Shaping a nanobody against a DUF1871 family protein

How can one binder satisfy both a cluster of acidic side chains and the exposed aromatic rings beside it? That is the problem at this site on a DUF1871 family protein from Actinomycetes: charges need water or polar partners, while rings favor close cover. All structures and binding changes here come from computation, and none has been checked by measurement.

Target sequence: MLPVESIRLLLNEWDPIGVADSVDDEYDCLVWPLLSRLRAGADVDGIRKYLRHEMSDHFGLDSDVDGIAERLVSWWGSR

Starting nanobody: EVQLVESGGGLVQPGGSLRLSCAASGFTVSSSEMSWVRQAPGKGLEWIGRILKVGLTVYNPSLKSLVTISRDNSKNTLYLQMNSLRAEDTATYYCATEIYDYYYPPVAYWGQGTTVTVSS

Backbone model:
């Protein structure tokens, strides 16, 4: 599975809006920025900060990003 | 080819209402996030809001009570409803989208804009 496909799956499992059953690409705007950050060596704190910003600014949500940030970094390290 | 064409601008009196349209071609409006942005004379760009692929809307908090974004998928068209217009709402209004192909970085597209003038 390509890295971008894995990131999409993790984001859809997280699904902070609750729309993954209807739309499977709502979080695609996050995929390339996340891949770029992971490739650059971002740790959990770096990914958390990015996602917190995007949840607030892009989606208008105050979502808990700790779990998904940890999953993304853990997945990246084990692939 | 992706194209966005805004329309519905013009002269309106203070307190009036106006609905702007953004006709899209080259993609389906429900397949992308779409946004409205405005630029008042002599000022920078001000984001108004966006509609997500699923249809949920996110607004600039300072404009939230004055605007409504909607779309008509059968007409491939995005709308901006503006109410209780004031002189400070005079601006050029743009619709915009980013087209995502997750094998490639996203590409942004903008319309040419439609001008709204609020004056008595």
């Amino acid at each position: 599975m390509l890295p971008v496909e894995s990131i999409r799956l993790l984001l859809n499992e997280w699904d902070p809006i609750g729309v993954a059953d209807s739309v499977d690409d709502e979080y695609d705007c996050l995929v390339w920025p996340l891949l770029s950050r992971l490739r650059a060596g971002a740790d959990v704190d770096g990914i958390r900060k990015y996602l917190r910003h995007e949840m607030s600014d892009h989606f208008g949500l105050d979502s808990d990003v700790d779990g998904i940030a940890e999953r993304l970094v853990s997945w990246w390290g084990s692939r | 080819e992706v194209q966005l064409v805004e329309s519905g601008g013009g002269l309106v009196q203070p307190g009036g209402s106006l609905r702007l349209s953004c006709a899209a071609s080259g993609f389906t409006v429900s397949s992308s996030e779409m946004s409205w942005v405005r630029q008042a004379p002599g000022k920078g760009l001000e984001w108004i809001g966006r509609i997500l692929k699923v249809g949920l809307t996110v607004y600039n908090p300072s404009l939230k009570s004055l605007v409504t974004i909607s779309r008509d998928n059968s007409k491939n068209t995005l709308y901006l409803q503006m109410n209780s217009l004031r002189a400070e709402d005079t601006a050029t209004y743009y619709c915009a989208t980013e087209i995502y192909d997750y094998y490639y970085p996203p590409v942004a597209y903008w319309g040419q804009g439609t001008t709204v003038t609020v004056s008595s």

Numbering runs sequentially along each chain, without an antibody scheme. Initially, the binder's E33 in CDR1 and its CDR2 loop engage the region around target D25, E26, H58 and F59, while CDR3 reaches target C29, W32 and the N-terminal stretch. Each variant is made from the incumbent, the best design so far, and compared with it.

Would I99R+P105I be a step backward for this binder?

Prediction: No, a step forward, and it becomes the incumbent. Binder I105 rests against target W32, which proline only grazed, while position 99 has no lasting contact either way. Binder Y104 gains target V4 and a hydrogen bond to R8, and binder Y102 trades target V4, E5 and R8 for L2. Removing proline may let the loop resettle, though neither replacement is tested alone.

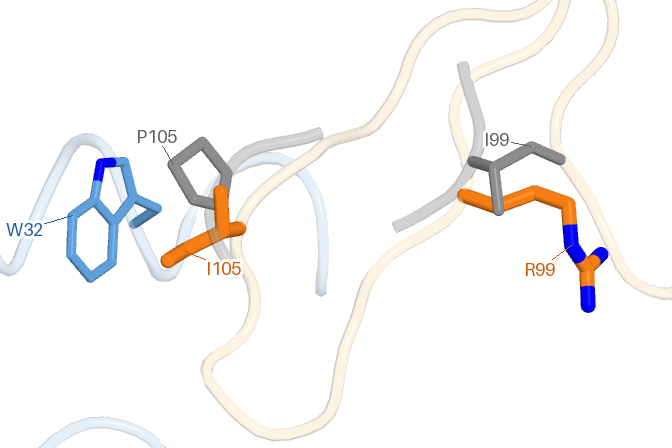
P105I and I99R with target W32; old side chains are gray, new ones orange and target residues blue. These views use one predicted model apiece and draw its polar contacts as dashes; the description keeps to bonds found in a majority of the models.

Does L52Y+Y104N undermine what the incumbent already does well?

Prediction: Yes, severely, and the variant cannot be placed reliably on the target. In the incumbent, binder L52 lies against target F59, and binder Y104 spans target V4, R8, D28 and V31. Asparagine is probably too small for that patch, while tyrosine may crowd position 52.

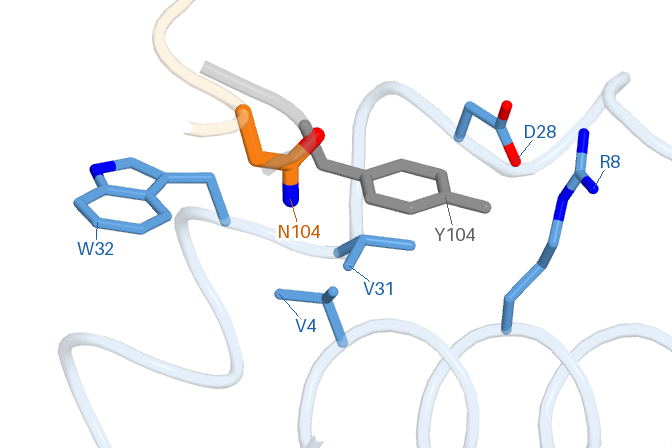
Y104N laid onto the earlier pose, with target V4, R8, D28 and V31.

Is L52F+I105R something I'd regret ordering, binding-wise?

Prediction: Probably; binding gets much worse. Binder R105 keeps the contact with target W32, and binder F52 extends from target F59 to E26 and H58. However, binder R50 loses its hydrogen bond to the target's D57 backbone, and binder V54 loses its packing against target E26. The ring may be jostling its neighbors.

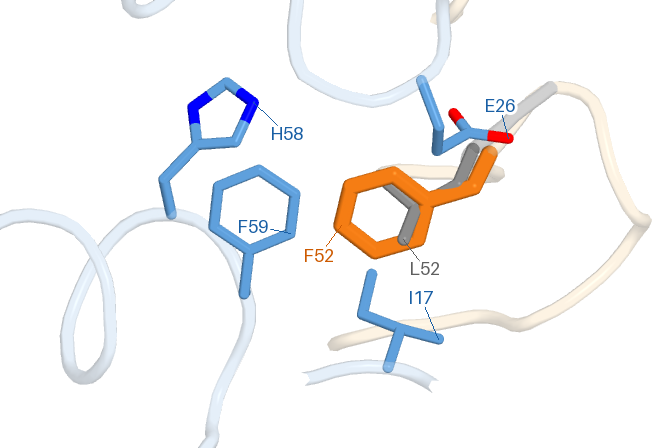
L52F with target I17, E26, H58 and F59.

I need a binder at least as good as the incumbent. Does I105P+V107T clear that bar?

Prediction: No, it falls short. Proline still meets target W32, and binder position 107 stays out of steady contact. Yet the earlier loop rearrangement largely reverses: binder Y102 returns to target V4 and R8, while binder Y104 loses V4 and its hydrogen bond to R8. Proline's constrained backbone is a plausible cause.

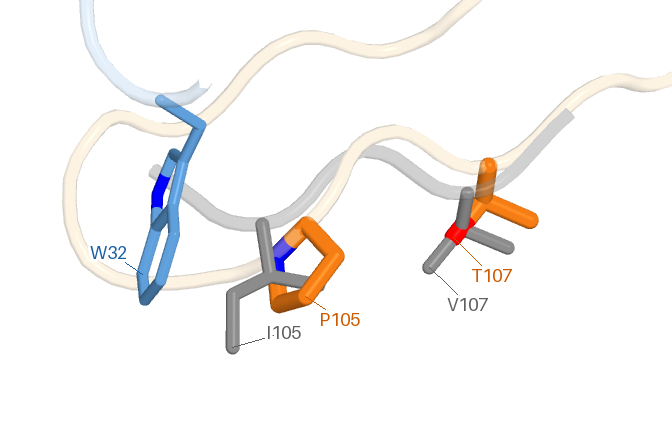
I105P and V107T with target W32.

Which tag fits L52I+Y104W: better, worse or tie?

Prediction: Worse, by a wide margin. Binder I52 keeps target F59 and adds E26. Binder W104 covers the same residues as tyrosine but lacks the hydrogen bond to target R8, and binder Y100 and Y102 lose target C29 and L2, respectively. The larger ring may displace CDR3, although branching at 52 could also contribute.

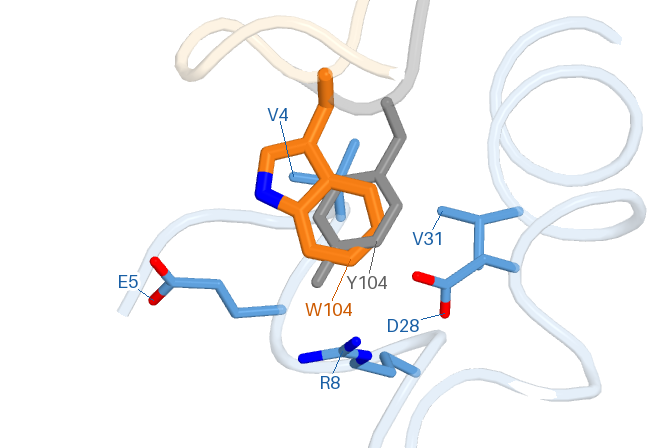
Y104W with target V4, E5, R8, D28 and V31.

Would V58R+Y103D set this binder back?

Prediction: Yes, binding worsens sharply, and no dependable bound arrangement emerges. Previously, binder V58 sat against target F59, while binder Y103 only brushed target V4 and W32. Placing charges beside these nonpolar surfaces may be costly.

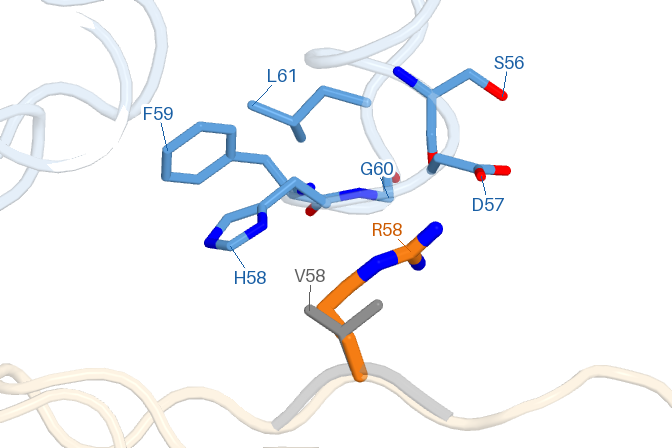
V58R laid onto the earlier pose, with target D57, H58, F59 and G60.

Does K53L+V54Y undercut the incumbent's strengths?

Prediction: Yes, badly, leaving the binding geometry uncertain. Leucine cannot reproduce the salt bridge from binder K53 to target D25. Tyrosine may also be too large where binder V54 nestles among target V19, V23 and E26, and could disturb the backbone hydrogen bonds that both binder positions make with E26.

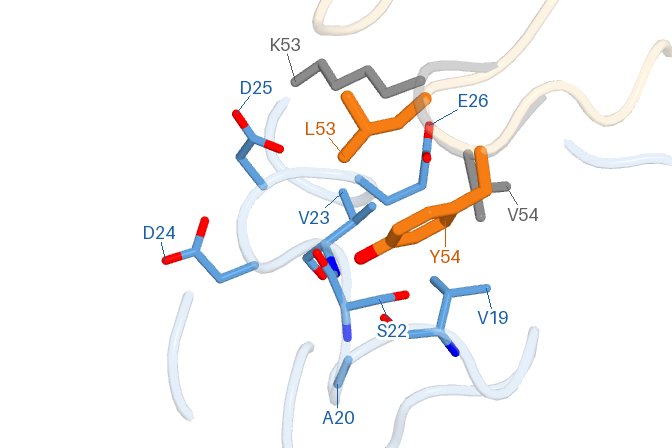
K53L and V54Y laid onto the earlier pose, with target V19, V23, D25 and E26.

Would I regret ordering L52F+V58R?

Prediction: Probably; binding gets worse. Both positions retain target F59. Binder F52 adds target E26, while binder R58 adds target G60 and hydrogen bonds to the S56 and D57 backbone. As in the earlier L52F variant, binder R50 loses its bond to target D57 and binder V54 its packing against target E26, which casts suspicion on phenylalanine.

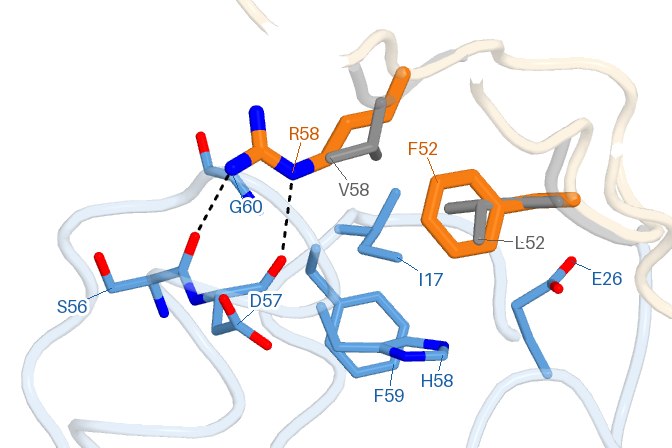
V58R and L52F with target E26, S56, D57, F59 and G60.

Does V58R+I105P at least match the incumbent?

Prediction: No, it falls far short, with no trustworthy placement. The incumbent's V58 and I105 give nonpolar cover to target F59 and W32, respectively. Each replacement has appeared in a variant that still docked, so disturbing both aromatic contacts together may be the trouble.

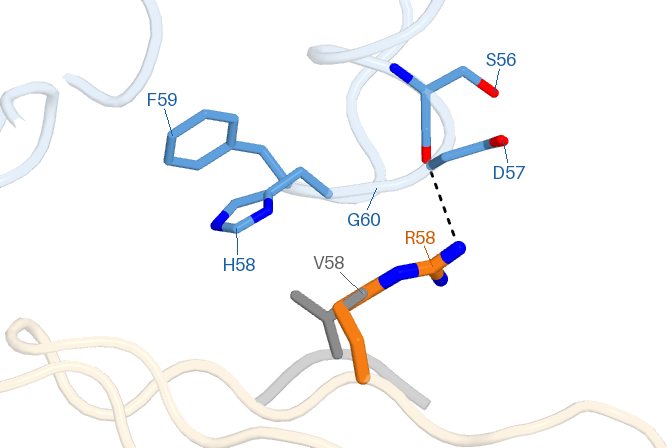
V58R with target S56, D57, H58, F59 and G60.

Is Y103W+I105R better, worse or a tie?

Prediction: Better, and both replacements join the incumbent. Binder W103 only skims target V4 and W32, as tyrosine did, and binder R105 takes over from isoleucine against W32. These similar contacts do not explain the gain. Arginine can pair favorably with an aromatic face, and its presence here suggests that L52F was the liability in their earlier pairing.

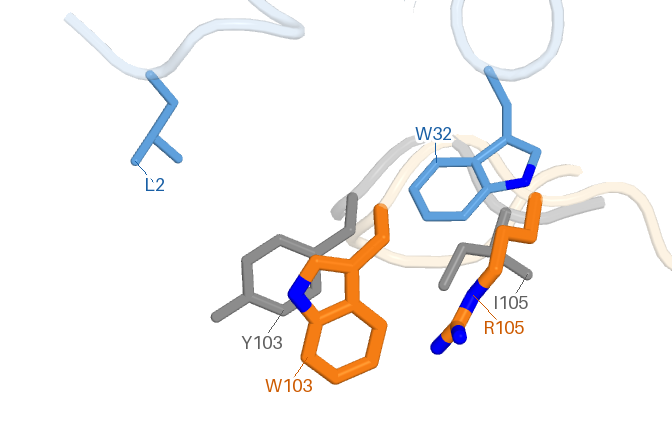
Y103W and I105R with target L2 and W32.

Would V58I+R105V be a step backward?

Prediction: Yes, binding worsens. Binder I58 still meets target F59, binder V105 still meets target W32, and binder P106 now leans on W32 too. The contacts offer no clear cause, though valine gives up arginine's reach and positive charge.

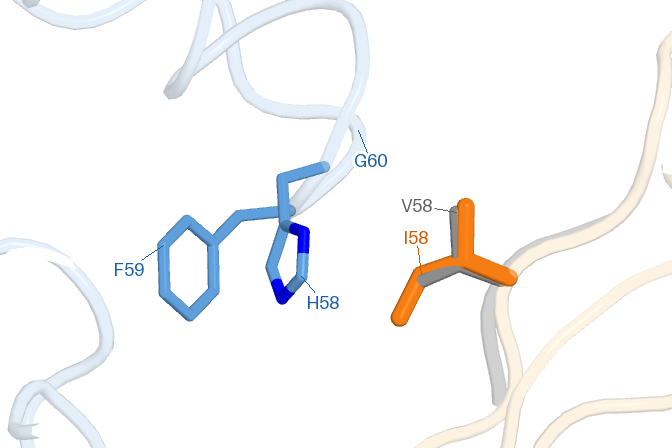
V58I with target H58, F59 and G60.

Does E33S+R105G undermine the incumbent's hold on the target?

Prediction: Yes, greatly, and the complex has no convincing geometry. Serine removes an unfavorable charge pairing between binder E33 and target E26, but may be too short to keep glutamate's hydrogen bond to target H58. Glycine at binder position 105 leaves no side chain to cover target W32 and may loosen the loop.

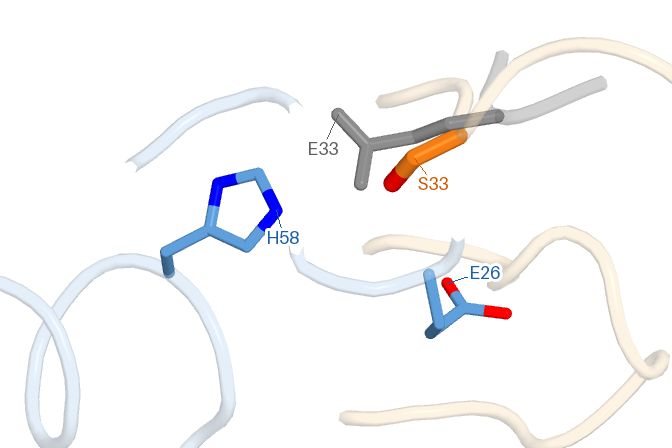
E33S with target E26 and H58.

Is R50K+Y104T an order I'd come to regret?

Prediction: Probably; binding is far worse, and the variant's position is unresolved. Binder R50 hydrogen-bonds to the target backbone at D57 and H58, a bridge that lysine's smaller charged tip may not sustain. Threonine also offers much less surface than binder Y104 to target V4, R8, D28 and V31.

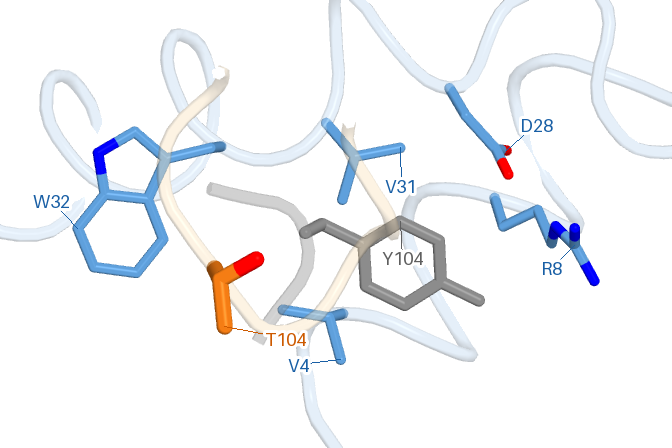
Y104T with target V4, R8, D28, V31 and W32.

With the incumbent as the bar, does K53Y+Y104R clear it?

Prediction: No, it misses widely and finds no reliable fit. Binder position 53 again loses the charge that pairs with target D25. At binder position 104, arginine replaces a broad ring and brings positive charge near target R8. Either could be damaging.

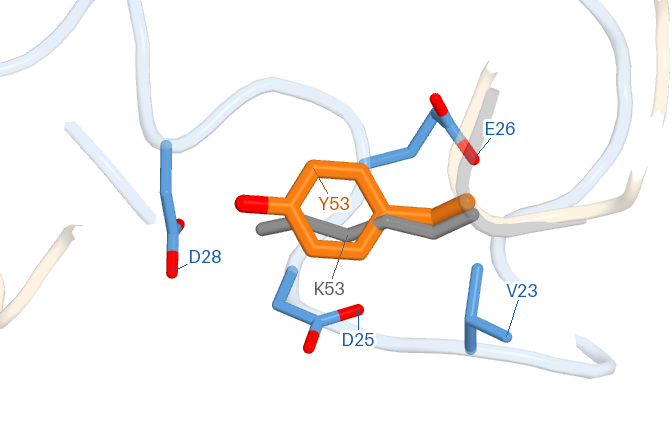
K53Y with target V23, D25, E26 and D28.

Better, worse or tie: where does E33Y+Y100A land?

Prediction: Much worse, without a credible docking arrangement. Tyrosine may not fit where binder E33 hydrogen-bonds to target H58, and alanine removes the ring that binder Y100 lays against target C29. Neither variant that removes the negative charge near target E26 helps, though both carry another replacement.

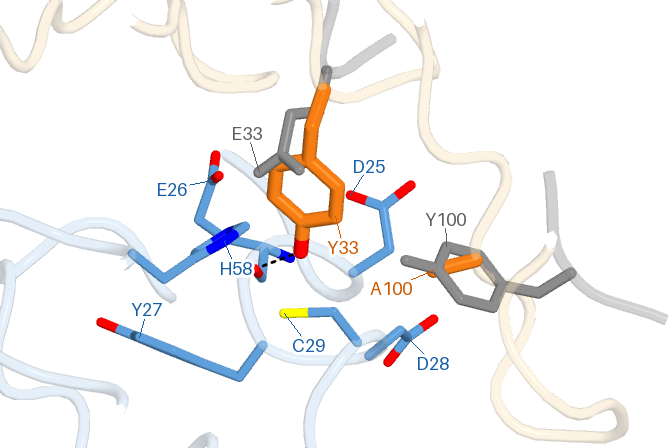
E33Y and Y100A with target E26, C29 and H58.

Would Y102A+R105Q move this binder backward?

Prediction: Yes, binding worsens. Binder position 102 exchanges a glancing contact with target L2 for one with V4, and binder Q105 stays against target W32. With so little changing, the cause is unclear, but losing the cation beside that ring may matter.

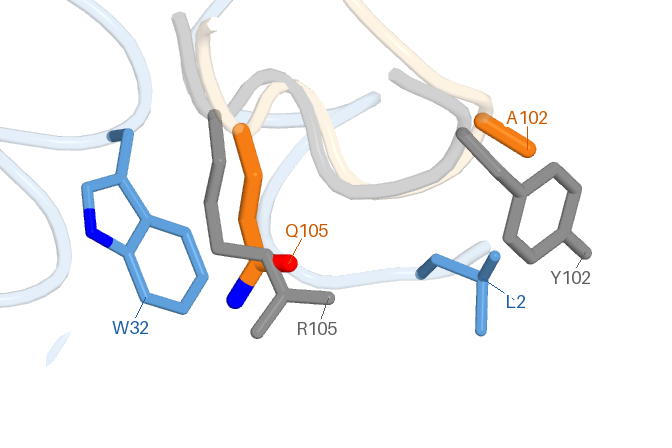
R105Q and Y102A with target L2 and W32.

Does Y102D+V107T undermine what the incumbent does well?

Prediction: No, it builds on it and becomes the incumbent. Binder D102 grazes target V4 instead of L2, and binder T107, like valine, makes no persistent contact. The benefit seems indirect: binder W103 now settles against target V4, W32 and L35, a nonpolar patch suited to its large ring. Which replacement allows this is not established.

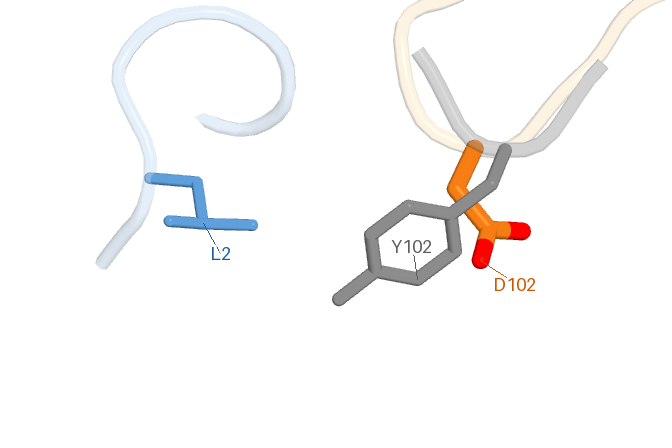
Y102D with target L2.

Binding-wise, would I be sorry to order R50Q+V58R?

Prediction: Probably; binding gets far worse. Binder Q50 keeps a hydrogen bond to the target's H58 backbone but loses the D57 bond and the packing against H58. Binder R58 bonds to both backbones and contacts target F59 and G60, while packing against target E26 passes from binder V54 to L52. Arginine at 58 apparently cannot stand in for arginine at 50.

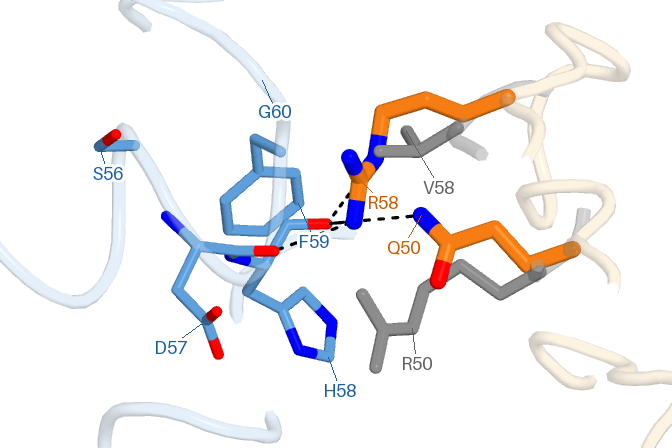
V58R and R50Q with target D57, H58, F59 and G60.

I need to match the incumbent or beat it. Does Y104L+R105L manage that?

Prediction: No, it falls short. Binder L104 retains target D28 and V31 but loses V4, R8 and E5, including tyrosine's hydrogen bond to E5. Binder L105 stays on target W32, yet binder W103 loses its close fit against target V4, W32 and L35. Nonpolar character alone seems insufficient here.

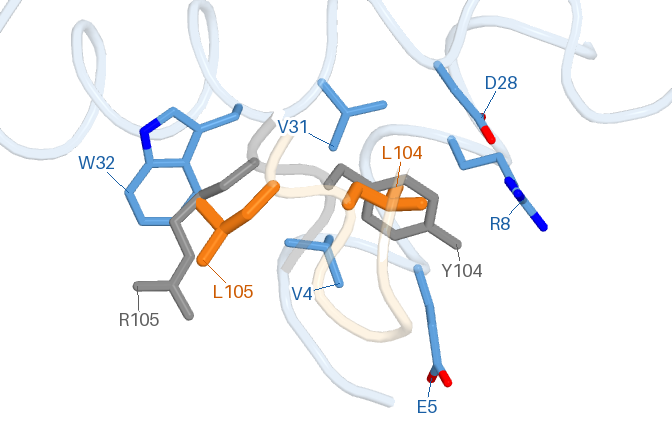
Y104L and R105L with target V4, E5, R8, D28, V31 and W32.

The best design overall carries I99R+Y102D+Y103W+P105R+V107T. It is predicted to bind far better than the start, with a confidently modelled interface.

Final sequence: EVQLVESGGGLVQPGGSLRLSCAASGFTVSSSEMSWVRQAPGKGLEWIGRILKVGLTVYNPSLKSLVTISRDNSKNTLYLQMNSLRAEDTATYYCATERYDDWYRPTAYWGQGTTVTVSS

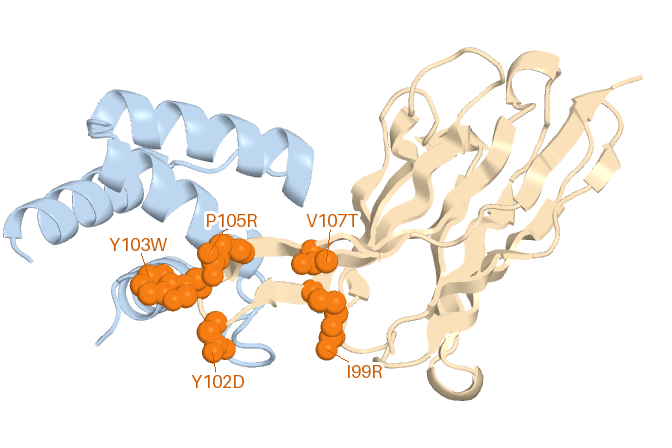
The final complex, with the target pale blue, the binder pale orange and side chains that differ from the start as orange spheres.

What does this target want from a binder? The predictions favor preserving the polar anchors: binder K53 for a salt bridge to target D25, binder R50 for the target backbone at D57 and H58, and binder E33 for target H58. They also favor modest aliphatic side chains, with binder L52 and V58 against target F59, and binder V54 against target V19 and E26.

In CDR3, they favor broad or long side chains: binder Y100 on target C29, binder W103 on target V4, W32 and L35, and binder R105 along target W32. Binder Y104 supplies both a ring and a hydrogen bond to the patch formed by target V4, E5, R8, D28 and V31. Binder R99, D102 and T107 accompany predicted gains with little or no direct contact.

The predictions argue against aromatic bulk at binder positions 52 and 54, arginine at 58, proline or glycine at 105, and replacing Y104 or the polar anchors. Because replacements come in pairs, each single-position preference remains an inference.